# Substitutions in a nanobody against a ParB-like nuclease family protein

The target is a ParB-like nuclease family protein from Bacillaceae.

Target sequence: MKTLDDIILNRLRQSPPKDCSVVPGSTPVIAFGKFRSAKVATISLNPSYHEFDIVKGERRFHTLESLGITKYEEINETHKNLVLDYCERYFERPGIVYSDWFDRIADFLKKSTGYDYYDGTACHLDLSQWATLDVWGKLSSNQKKALISSSDLELLGEIIKNGQIHTLFLNGKTTSKEIFKYLNIKPQKILLRPTTKAEKTKYKVEGYVAQTDRILEMKIGRTINLIGWNTYLKYAGKDTIEILSQWVGQEIQIFKSQK

Starting nanobody, numbered sequentially: QVQLQESGGGLVQPGGSLRLSCAASGSISRFFLVGWYRQAPGKQRELVAAIFQDGNTYYADSVKGRFTISRDNAKNTVYLQMNSLKPEDTAVYYCTALEPGSDARYWGQGTQVTVSS

Co-folded model of the target and the binder:
Amino acid sequence: MKTLDDIILNRLRQSPPKDCSVVPGSTPVIAFGKFRSAKVATISLNPSYHEFDIVKGERRFHTLESLGITKYEEINETHKNLVLDYCERYFERPGIVYSDWFDRIADFLKKSTGYDYYDGTACHLDLSQWATLDVWGKLSSNQKKALISSSDLELLGEIIKNGQIHTLFLNGKTTSKEIFKYLNIKPQKILLRPTTKAEKTKYKVEGYVAQTDRILEMKIGRTINLIGWNTYLKYAGKDTIEILSQWVGQEIQIFKSQK
Amino acid sequence: QVQLQESGGGLVQPGGSLRLSCAASGSISRFFLVGWYRQAPGKQRELVAAIFQDGNTYYADSVKGRFTISRDNAKNTVYLQMNSLKPEDTAVYYCTALEPGSDARYWGQGTQVTVSS
Repeated sequence: MKTLDDIILNRLRQSPPKDCSVVPGSTPVIAFGKFRSAKVATISLNPSYHEFDIVKGERRFHTLESLGITKYEEINETHKNLVLDYCERYFERPGIVYSDWFDRIADFLKKSTGYDYYDGTACHLDLSQWATLDVWGKLSSNQKKALISSSDLELLGEIIKNGQIHTLFLNGKTTSKEIFKYLNIKPQKILLRPTTKAEKTKYKVEGYVAQTDRILEMKIGRTINLIGWNTYLKYAGKDTIEILSQWVGQEIQIFKSQK
Repeated sequence: QVQLQESGGGLVQPGGSLRLSCAASGSISRFFLVGWYRQAPGKQRELVAAIFQDGNTYYADSVKGRFTISRDNAKNTVYLQMNSLKPEDTAVYYCTALEPGSDARYWGQGTQVTVSS
């Protein structure tokens, strides 16, 4: 019988795919935050290489070097516990967190849903656990296929299956479309605000909604809600944030009332 | 705004040596990574050697033991010493630098290295 921790250890021991721009010596980023008990998760394509910056003399995540080893096959239970400690306590280290990205989304989630990275009710996950030197948009199709391996998708599914997550949030049109494509999920599109000439340069605001009982072939044993939107929150104006916040809050309540 | 300029490429016989230089228009010690990629015709660009912000180095398996990366922060210059050169090392070599904290990345124009008898 394999536990989630056994699956994580096996995943950590796998070397990165060659020629895929993986940050040399990086460990796979299992999760950001309290993934075992979080109620919701944001999900993206892969971690940024910035997660392996040195901040105030500390790395955000362990490397082979910081573990004192040179090969992934050397990762043992002690190393796994060290890696997971940084993953699980990510939001408990405020001077270390990559706050440029996480704080904008945290404010949005707290306003719209009451869930928060910093209290452990939300976490962050990726389709690929490998951070890359090139941003995802610059990677080739072959590189992307290698980075989203069956092992990466198995770990994602096992985390969700063994945890408390009921909703996945997808930030931005491109991220949402790619994630739905890789997971083979067809969302319902919802028009929240049309494009209008009367508001000068107002762009349309769309939401994406789906429900699934599985991650590809892996049955989760419960229904998982997926909520995405077409605007990357970093660049969204105040009006767009208000529309999305109200809508996301409504979708959470709708999903929870169906239980 | 950082500009990178490579130099030191050329034609060399198998077994020979070359030293590539990458001069930066600003400080290089602050970057997450400064290093060298190479690209042979019809092939993907690959990372050959790098120096991370903390001074740790990386080498591709194909060049370990033959290539040495170093930096001179006072001169804002990164070096690639290439020894025991093989025809398979023939490529355009590009200097690169990655910003910490942003997505900004800089590339040089490239310098040709040709290893041929």

All structures and changes in binding described here are predictions, not measurements.

## F32Y, D54N and N56M

Q: How do F32Y in CDR1 and D54N and N56M in CDR2 affect the starting binder, the first baseline?

A: The variant ranks far lower, so the baseline stays. F32 originally nestles among target V23, Y49, F52 and D53, D54 forms a salt bridge with target R59, and N56 hydrogen-bonds to target E65. Removing a charge and a hydrogen-bonding group may be costly, but the variant cannot be placed reliably, so its contacts are unknown.

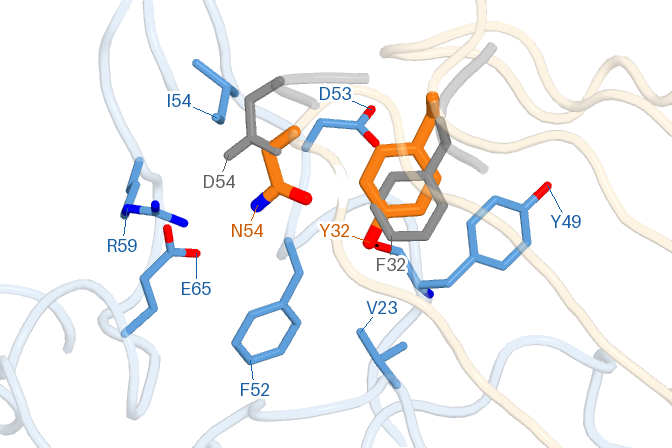
Binder F32Y and D54N, old side chains gray and new ones orange, with target Y49, R59 and E65 in blue. Each close-up shows one of several predicted models, with close polar atoms joined by dashes; only those that persist from model to model count as bonds in the text.

## L33Y, G101N and A104L

Q: What happens when L33Y, G101N and A104L enlarge three binder residues?

A: Predicted binding is greatly reduced. In the baseline, L33 touches target L133, the G101 backbone hydrogen-bonds to target H50 and D53, and A104 grazes target Y49. Crowding is a possible cause, though no dependable arrangement emerges to confirm it.

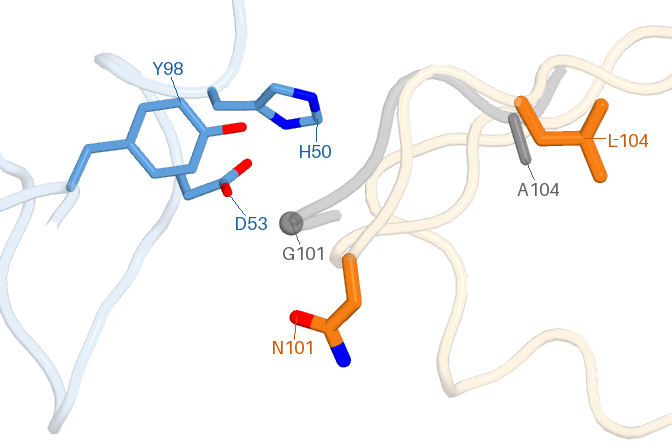
G101N and A104L overlaid on the baseline pose, near target H50, D53 and Y98.

## D54E, P100S and R105L

Q: Where does the binder rank with D54E, P100S and R105L?

A: Far lower, and its placement is uncertain. Leucine cannot reproduce the salt bridge from R105 to target D134, while glutamate keeps the charge of D54 but may suit target R59 less well. P100 only brushes target H50 and D53 to begin with.

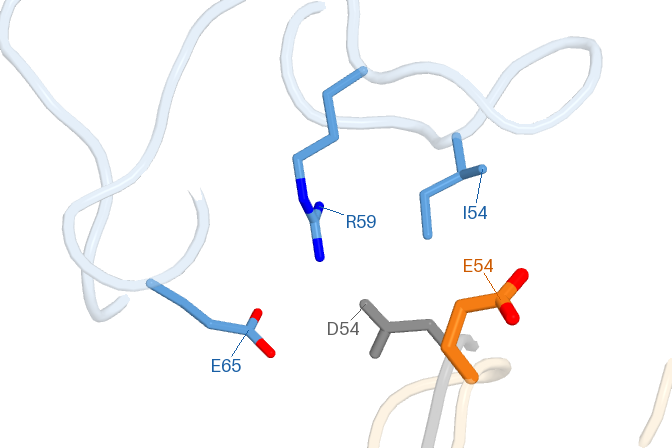
D54E overlaid on the baseline pose, near target I54, R59 and E65.

## F32H and L98A

Q: How does the binder fare with F32H in CDR1 and L98A in CDR3?

A: It comes out far behind in the prediction. F32 and L98 both rest against target Y49, and L98 also reaches target L133. A polar ring and a short alanine probably cover this hydrophobic surface poorly, although the new contacts are unresolved.

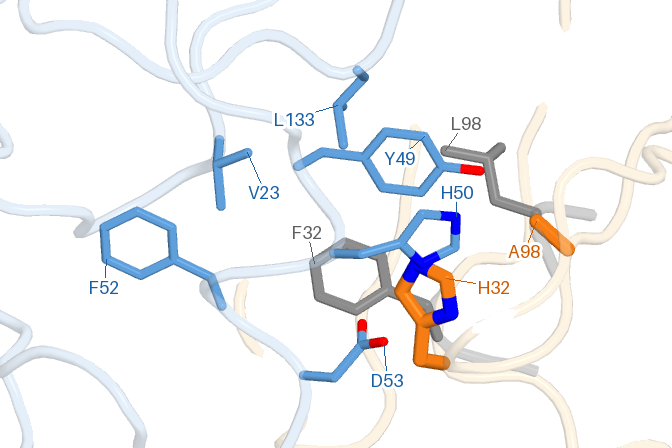
F32H and L98A beside target V23, Y49 and L133.

## P100K and G101N

Q: What follows from the neighboring CDR3 substitutions P100K and G101N?

A: The variant ranks far higher and becomes the baseline. Where proline made only glancing contact, K100 forms a salt bridge with target D53 and a hydrogen bond to the backbone of target I54, while its own backbone bonds to target H50. N101 gives up glycine's backbone bonds and has no steady partner. Lysine's fit to the acidic D53 plausibly drives the gain, but neither substitution is tested alone.

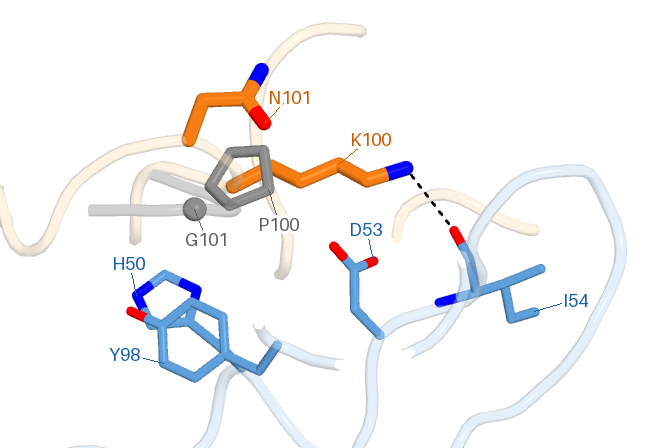
P100K and G101N beside target H50, D53 and I54.

## L33I, F52I and A104D

Q: With K100 and N101 carried forward, what do binder substitutions L33I, F52I and A104D do?

A: They leave the variant far inferior by the score. I33 still meets target L133 and I52 still meets target P24, while D104 loses alanine's faint touch on target Y49. The binder shifts, its Y37 gaining a hydrogen bond to target D134 as F32 leaves target V23. These contacts do not clearly explain the drop.

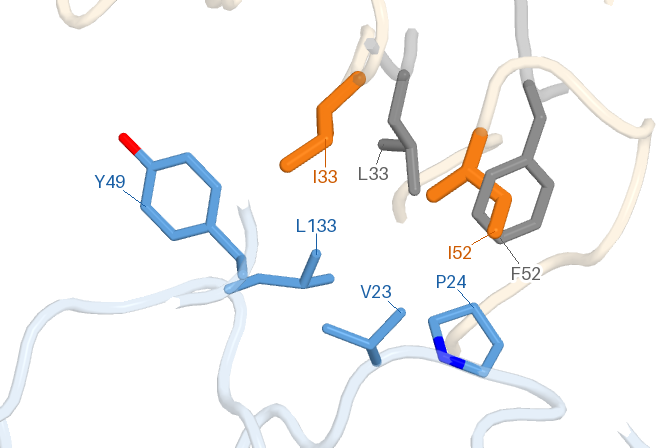
Binder F52I and L33I beside target P24 and L133.

## L33Y, D54S and K100S

Q: How does a binder carrying L33Y, D54S and K100S compare?

A: It is much less likely to bind, by the model, and finds no convincing position. The serines remove the charges that pair with target R59 and D53. Tyrosine also adds bulk where L33 meets target L133, so several causes are possible.

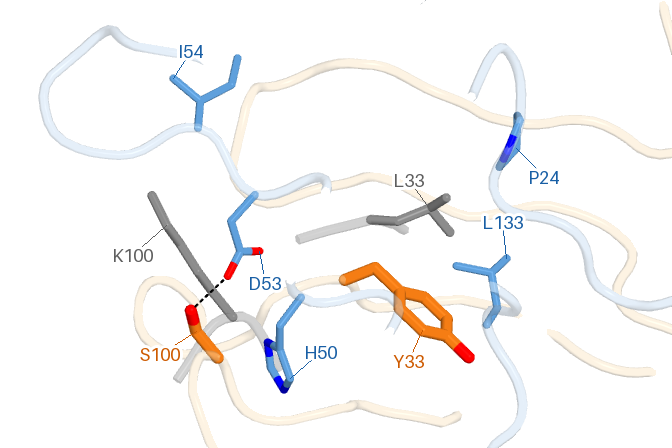
K100S and L33Y beside target H50, D53 and L133.

## F32W and Y58K

Q: What is the effect of F32W in CDR1 with Y58K in CDR2?

A: Predicted binding falls steeply, and the new geometry is uncertain. Tryptophan may be too large for the space F32 fills by target Y49 and F52. Lysine also removes the Y58 ring from target P24, and aromatic rings generally sit well against proline.

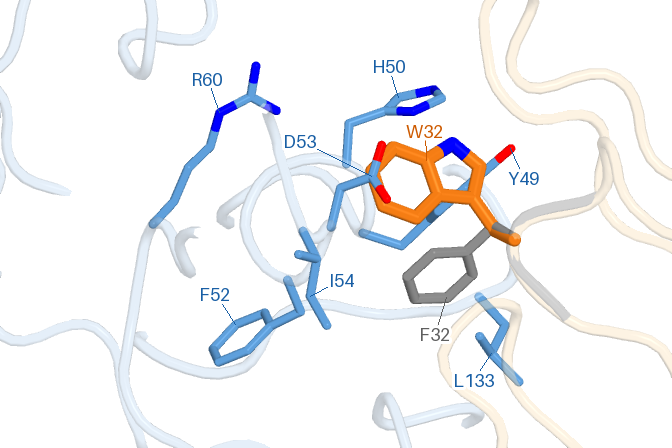
F32W overlaid on the baseline pose, near target Y49, F52 and D53.

## L98M and E99D

Q: How do L98M and E99D in CDR3 change the ranking?

A: The variant lands far below the baseline. Yet M98 keeps leucine's contacts with target Y49 and L133, and D99 keeps the backbone hydrogen bond to Y49. Binder L47 leaves target P24, and binder E46 moves away from the like-charged target D19. Little here accounts for so large a loss.

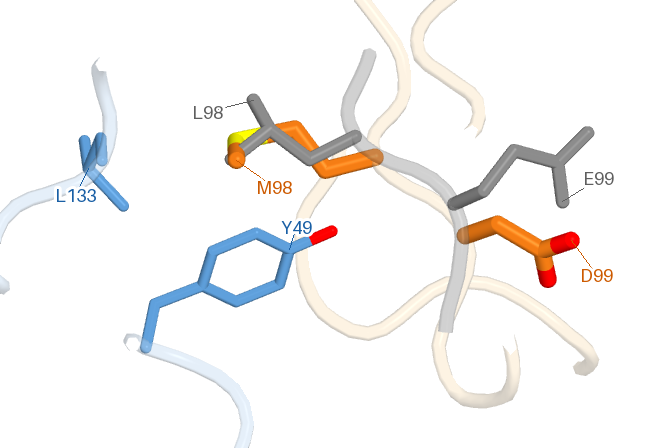
L98M and E99D beside target Y49 and L133.

## F32L, E99H and D103T

Q: What do F32L, E99H and D103T do to the binder?

A: They put it far behind in the prediction, with no trustworthy placement. Leucine lacks the flat ring that F32 sets against target Y49, which may matter. E99 bonds to Y49 through its backbone, and D103 hydrogen-bonds to target H50 in the starting complex, so the CDR3 changes could contribute too.

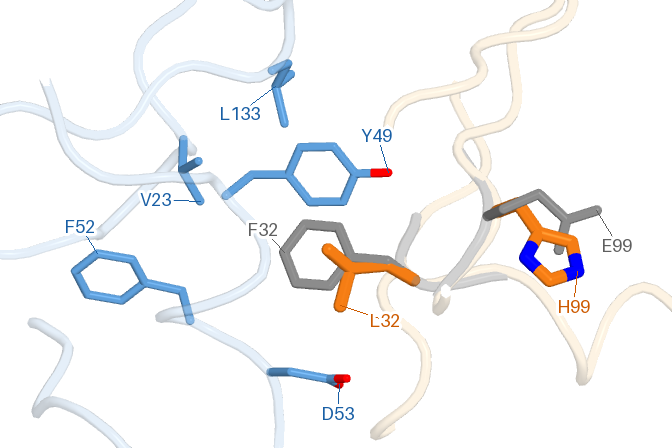
F32L and E99H overlaid on the baseline pose, near target V23, Y49 and D53.

## F32H and L98Y

Q: How does binder F32H fare when paired with L98Y?

A: The pair ranks far lower. Both substitutions alter the hydrophobic residues covering target Y49, and the resulting contacts cannot be assigned. Histidine has now lost alongside both a small and a large residue at 98, which casts suspicion on F32H without isolating it.

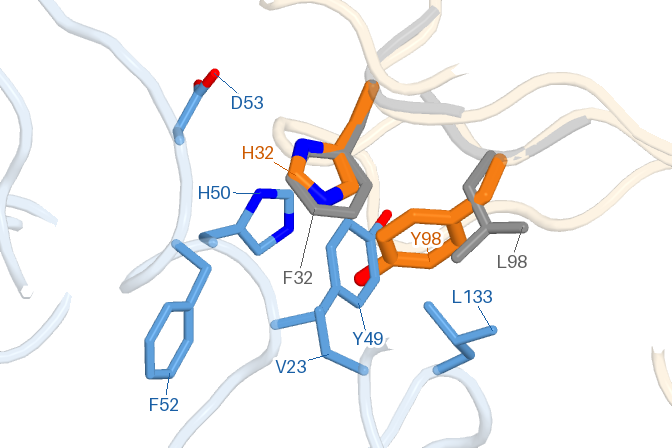
F32H and L98Y overlaid on the baseline pose, near target Y49, F52 and L133.

## L98F, K100T and D103R

Q: What happens when CDR3 takes L98F, K100T and D103R together?

A: Binding becomes much less likely, by the model. Threonine cannot keep the K100 salt bridge to target D53, phenylalanine adds bulk by target Y49 and L133, and arginine reverses the charge at 103. Any could be responsible, and the modelled complex is too uncertain to say which.

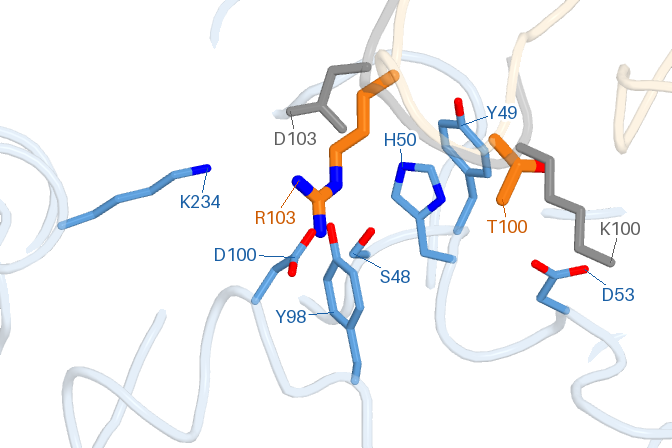
D103R and K100T overlaid on the baseline pose, near target H50, D53 and D100.

## I28L, F52I and L98V

Q: Where do I28L, F52I and L98V, one in each CDR, leave the binder?

A: It comes out ahead in the prediction, and all three join the baseline. Position 28 has no steady contact before or after, I52 keeps target P24, and V98 touches target Y49 but no longer L133. The binder shifts: F32 trades target V23 for L133, and framework Y37 hydrogen-bonds to target D134.

Smaller side chains may allow a better seating. However, F52I and the Y37 bond also appear in an earlier losing variant, so neither guarantees a gain.

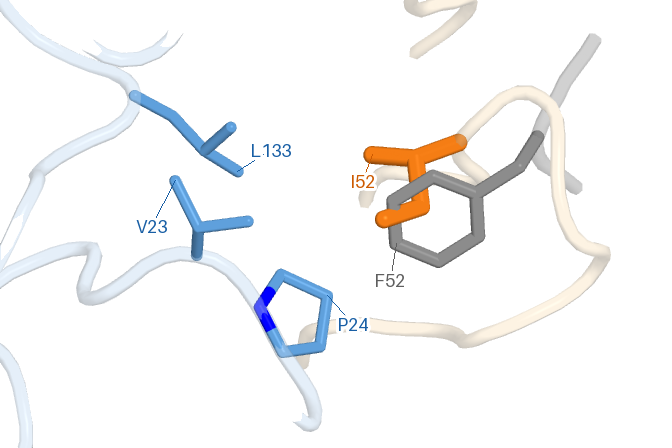
Binder F52I beside target V23, P24 and L133.

## Y58F and D103E

Q: On this baseline, what do binder substitutions Y58F and D103E bring?

A: A large reduction in predicted binding. F58 still touches target S21 and L133, but loses target P24 and tyrosine's hydrogen bond to the S21 backbone. Position 103 exchanges a like-charged neighbor, target D100, for a salt bridge with target K234. Since that looks favorable, the missing hydroxyl is the likelier cause, though this is unproven.

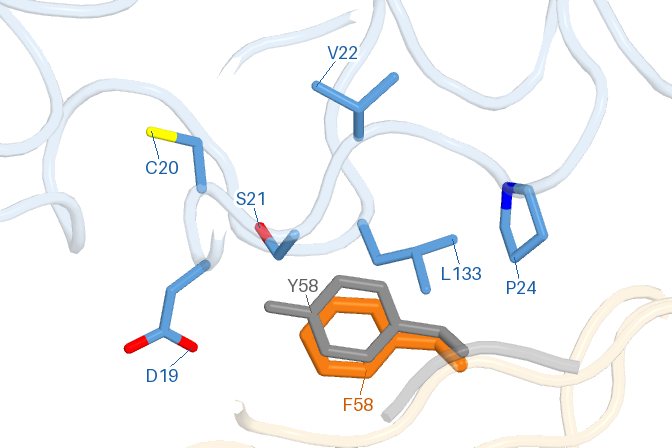
Y58F beside target S21, P24 and L133.

## D54I, E99N and S102N

Q: How does the binder respond to D54I, E99N and S102N?

A: It is far inferior by the score. Binder I54 touches target I54, but the salt bridge to target R59 is gone. Positions 99 and 102 keep, respectively, a faint contact and a backbone bond with target H50. Binder Q53 loses its hydrogen bond to the target I54 backbone, while N56 gains one to that of target P24. The lost charge pair may outweigh the new contacts.

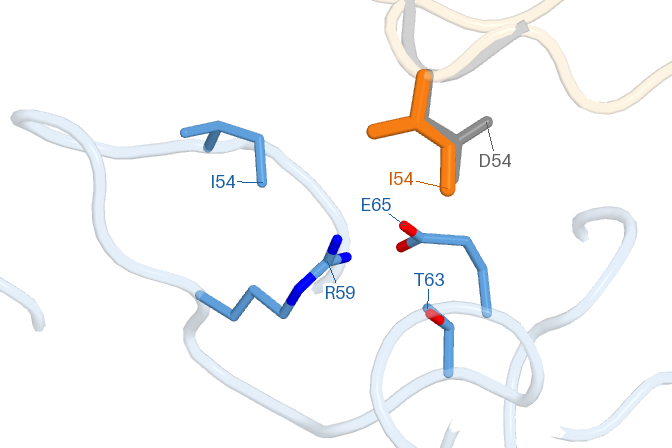
Binder D54I beside target I54, R59 and E65.

## F32Y and D103V

Q: What results from F32Y in CDR1 with D103V in CDR3?

A: The variant ranks far lower and cannot be positioned with confidence. Valine removes an acid near target D100, which might ease repulsion. Tyrosine adds a hydroxyl where F32 lies against target Y49, D53 and L133, perhaps with no room for it. Their effects cannot be separated.

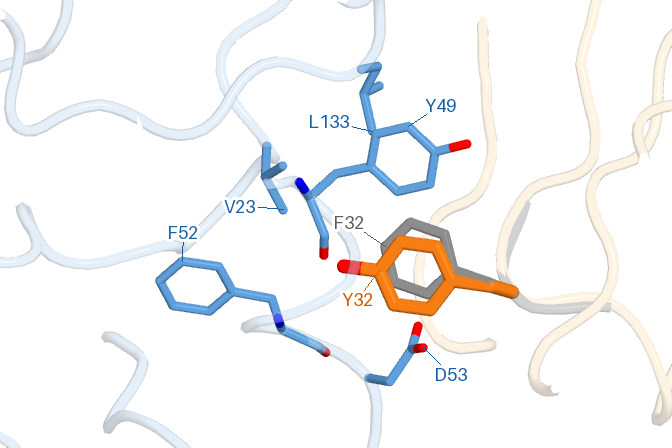
F32Y overlaid on the baseline pose, near target Y49, D53 and L133.

## F32P, L33R and I52W

Q: How does the binder do with F32P, L33R and I52W?

A: It falls far behind in the prediction, with no reliable arrangement. Proline removes the ring against target Y49, arginine replaces a nonpolar contact to target L133 with a charge, and tryptophan adds bulk at target P24. Each could disturb the hydrophobic fit.

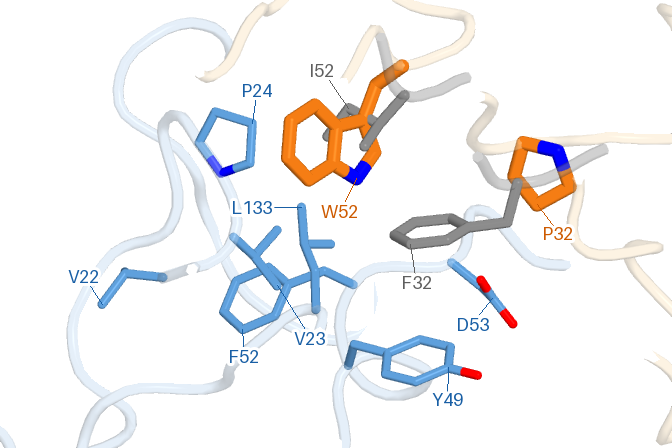
I52W and F32P overlaid on the baseline pose, near target P24, Y49 and L133.

## What this target wants from a binder

The best design carries I28L, F52I, L98V, P100K and G101N. It ranks far above the start, and its interface is predicted with confidence.

Final sequence: QVQLQESGGGLVQPGGSLRLSCAASGSLSRFFLVGWYRQAPGKQRELVAAIIQDGNTYYADSVKGRFTISRDNAKNTVYLQMNSLKPEDTAVYYCTAVEKNSDARYWGQGTQVTVSS

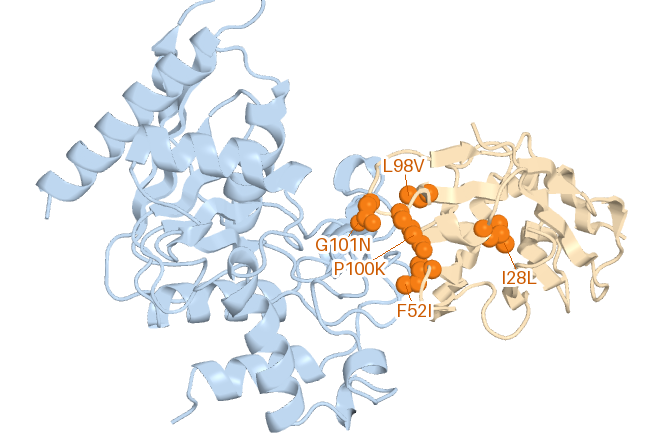
The final complex, with the target pale blue, the binder pale orange and side chains that differ from the start as orange spheres.

The predictions favor a hydrophobic center of modest bulk: binder F32 and V98 against target Y49, F32 and L33 against target L133, and I52 against target P24. Every variant that replaces F32 ranks far lower, although each carries other substitutions too.

Around that center, they favor polar side chains: aspartate at binder 54 facing target R59, and tyrosines at 58 and 37 hydrogen-bonding to target S21 and D134. In CDR3 they favor K100 with N101 as a pair. The lysine's salt bridge is not among the final contacts, where the backbones of N101 and S102 hold target D53 and H50.

The predictions argue against bulky residues at binder 33, aromatics at 98, replacing D54 or K100, and removing the Y58 hydroxyl. These cautions all come from combined substitutions, so they are leads rather than rules for single positions.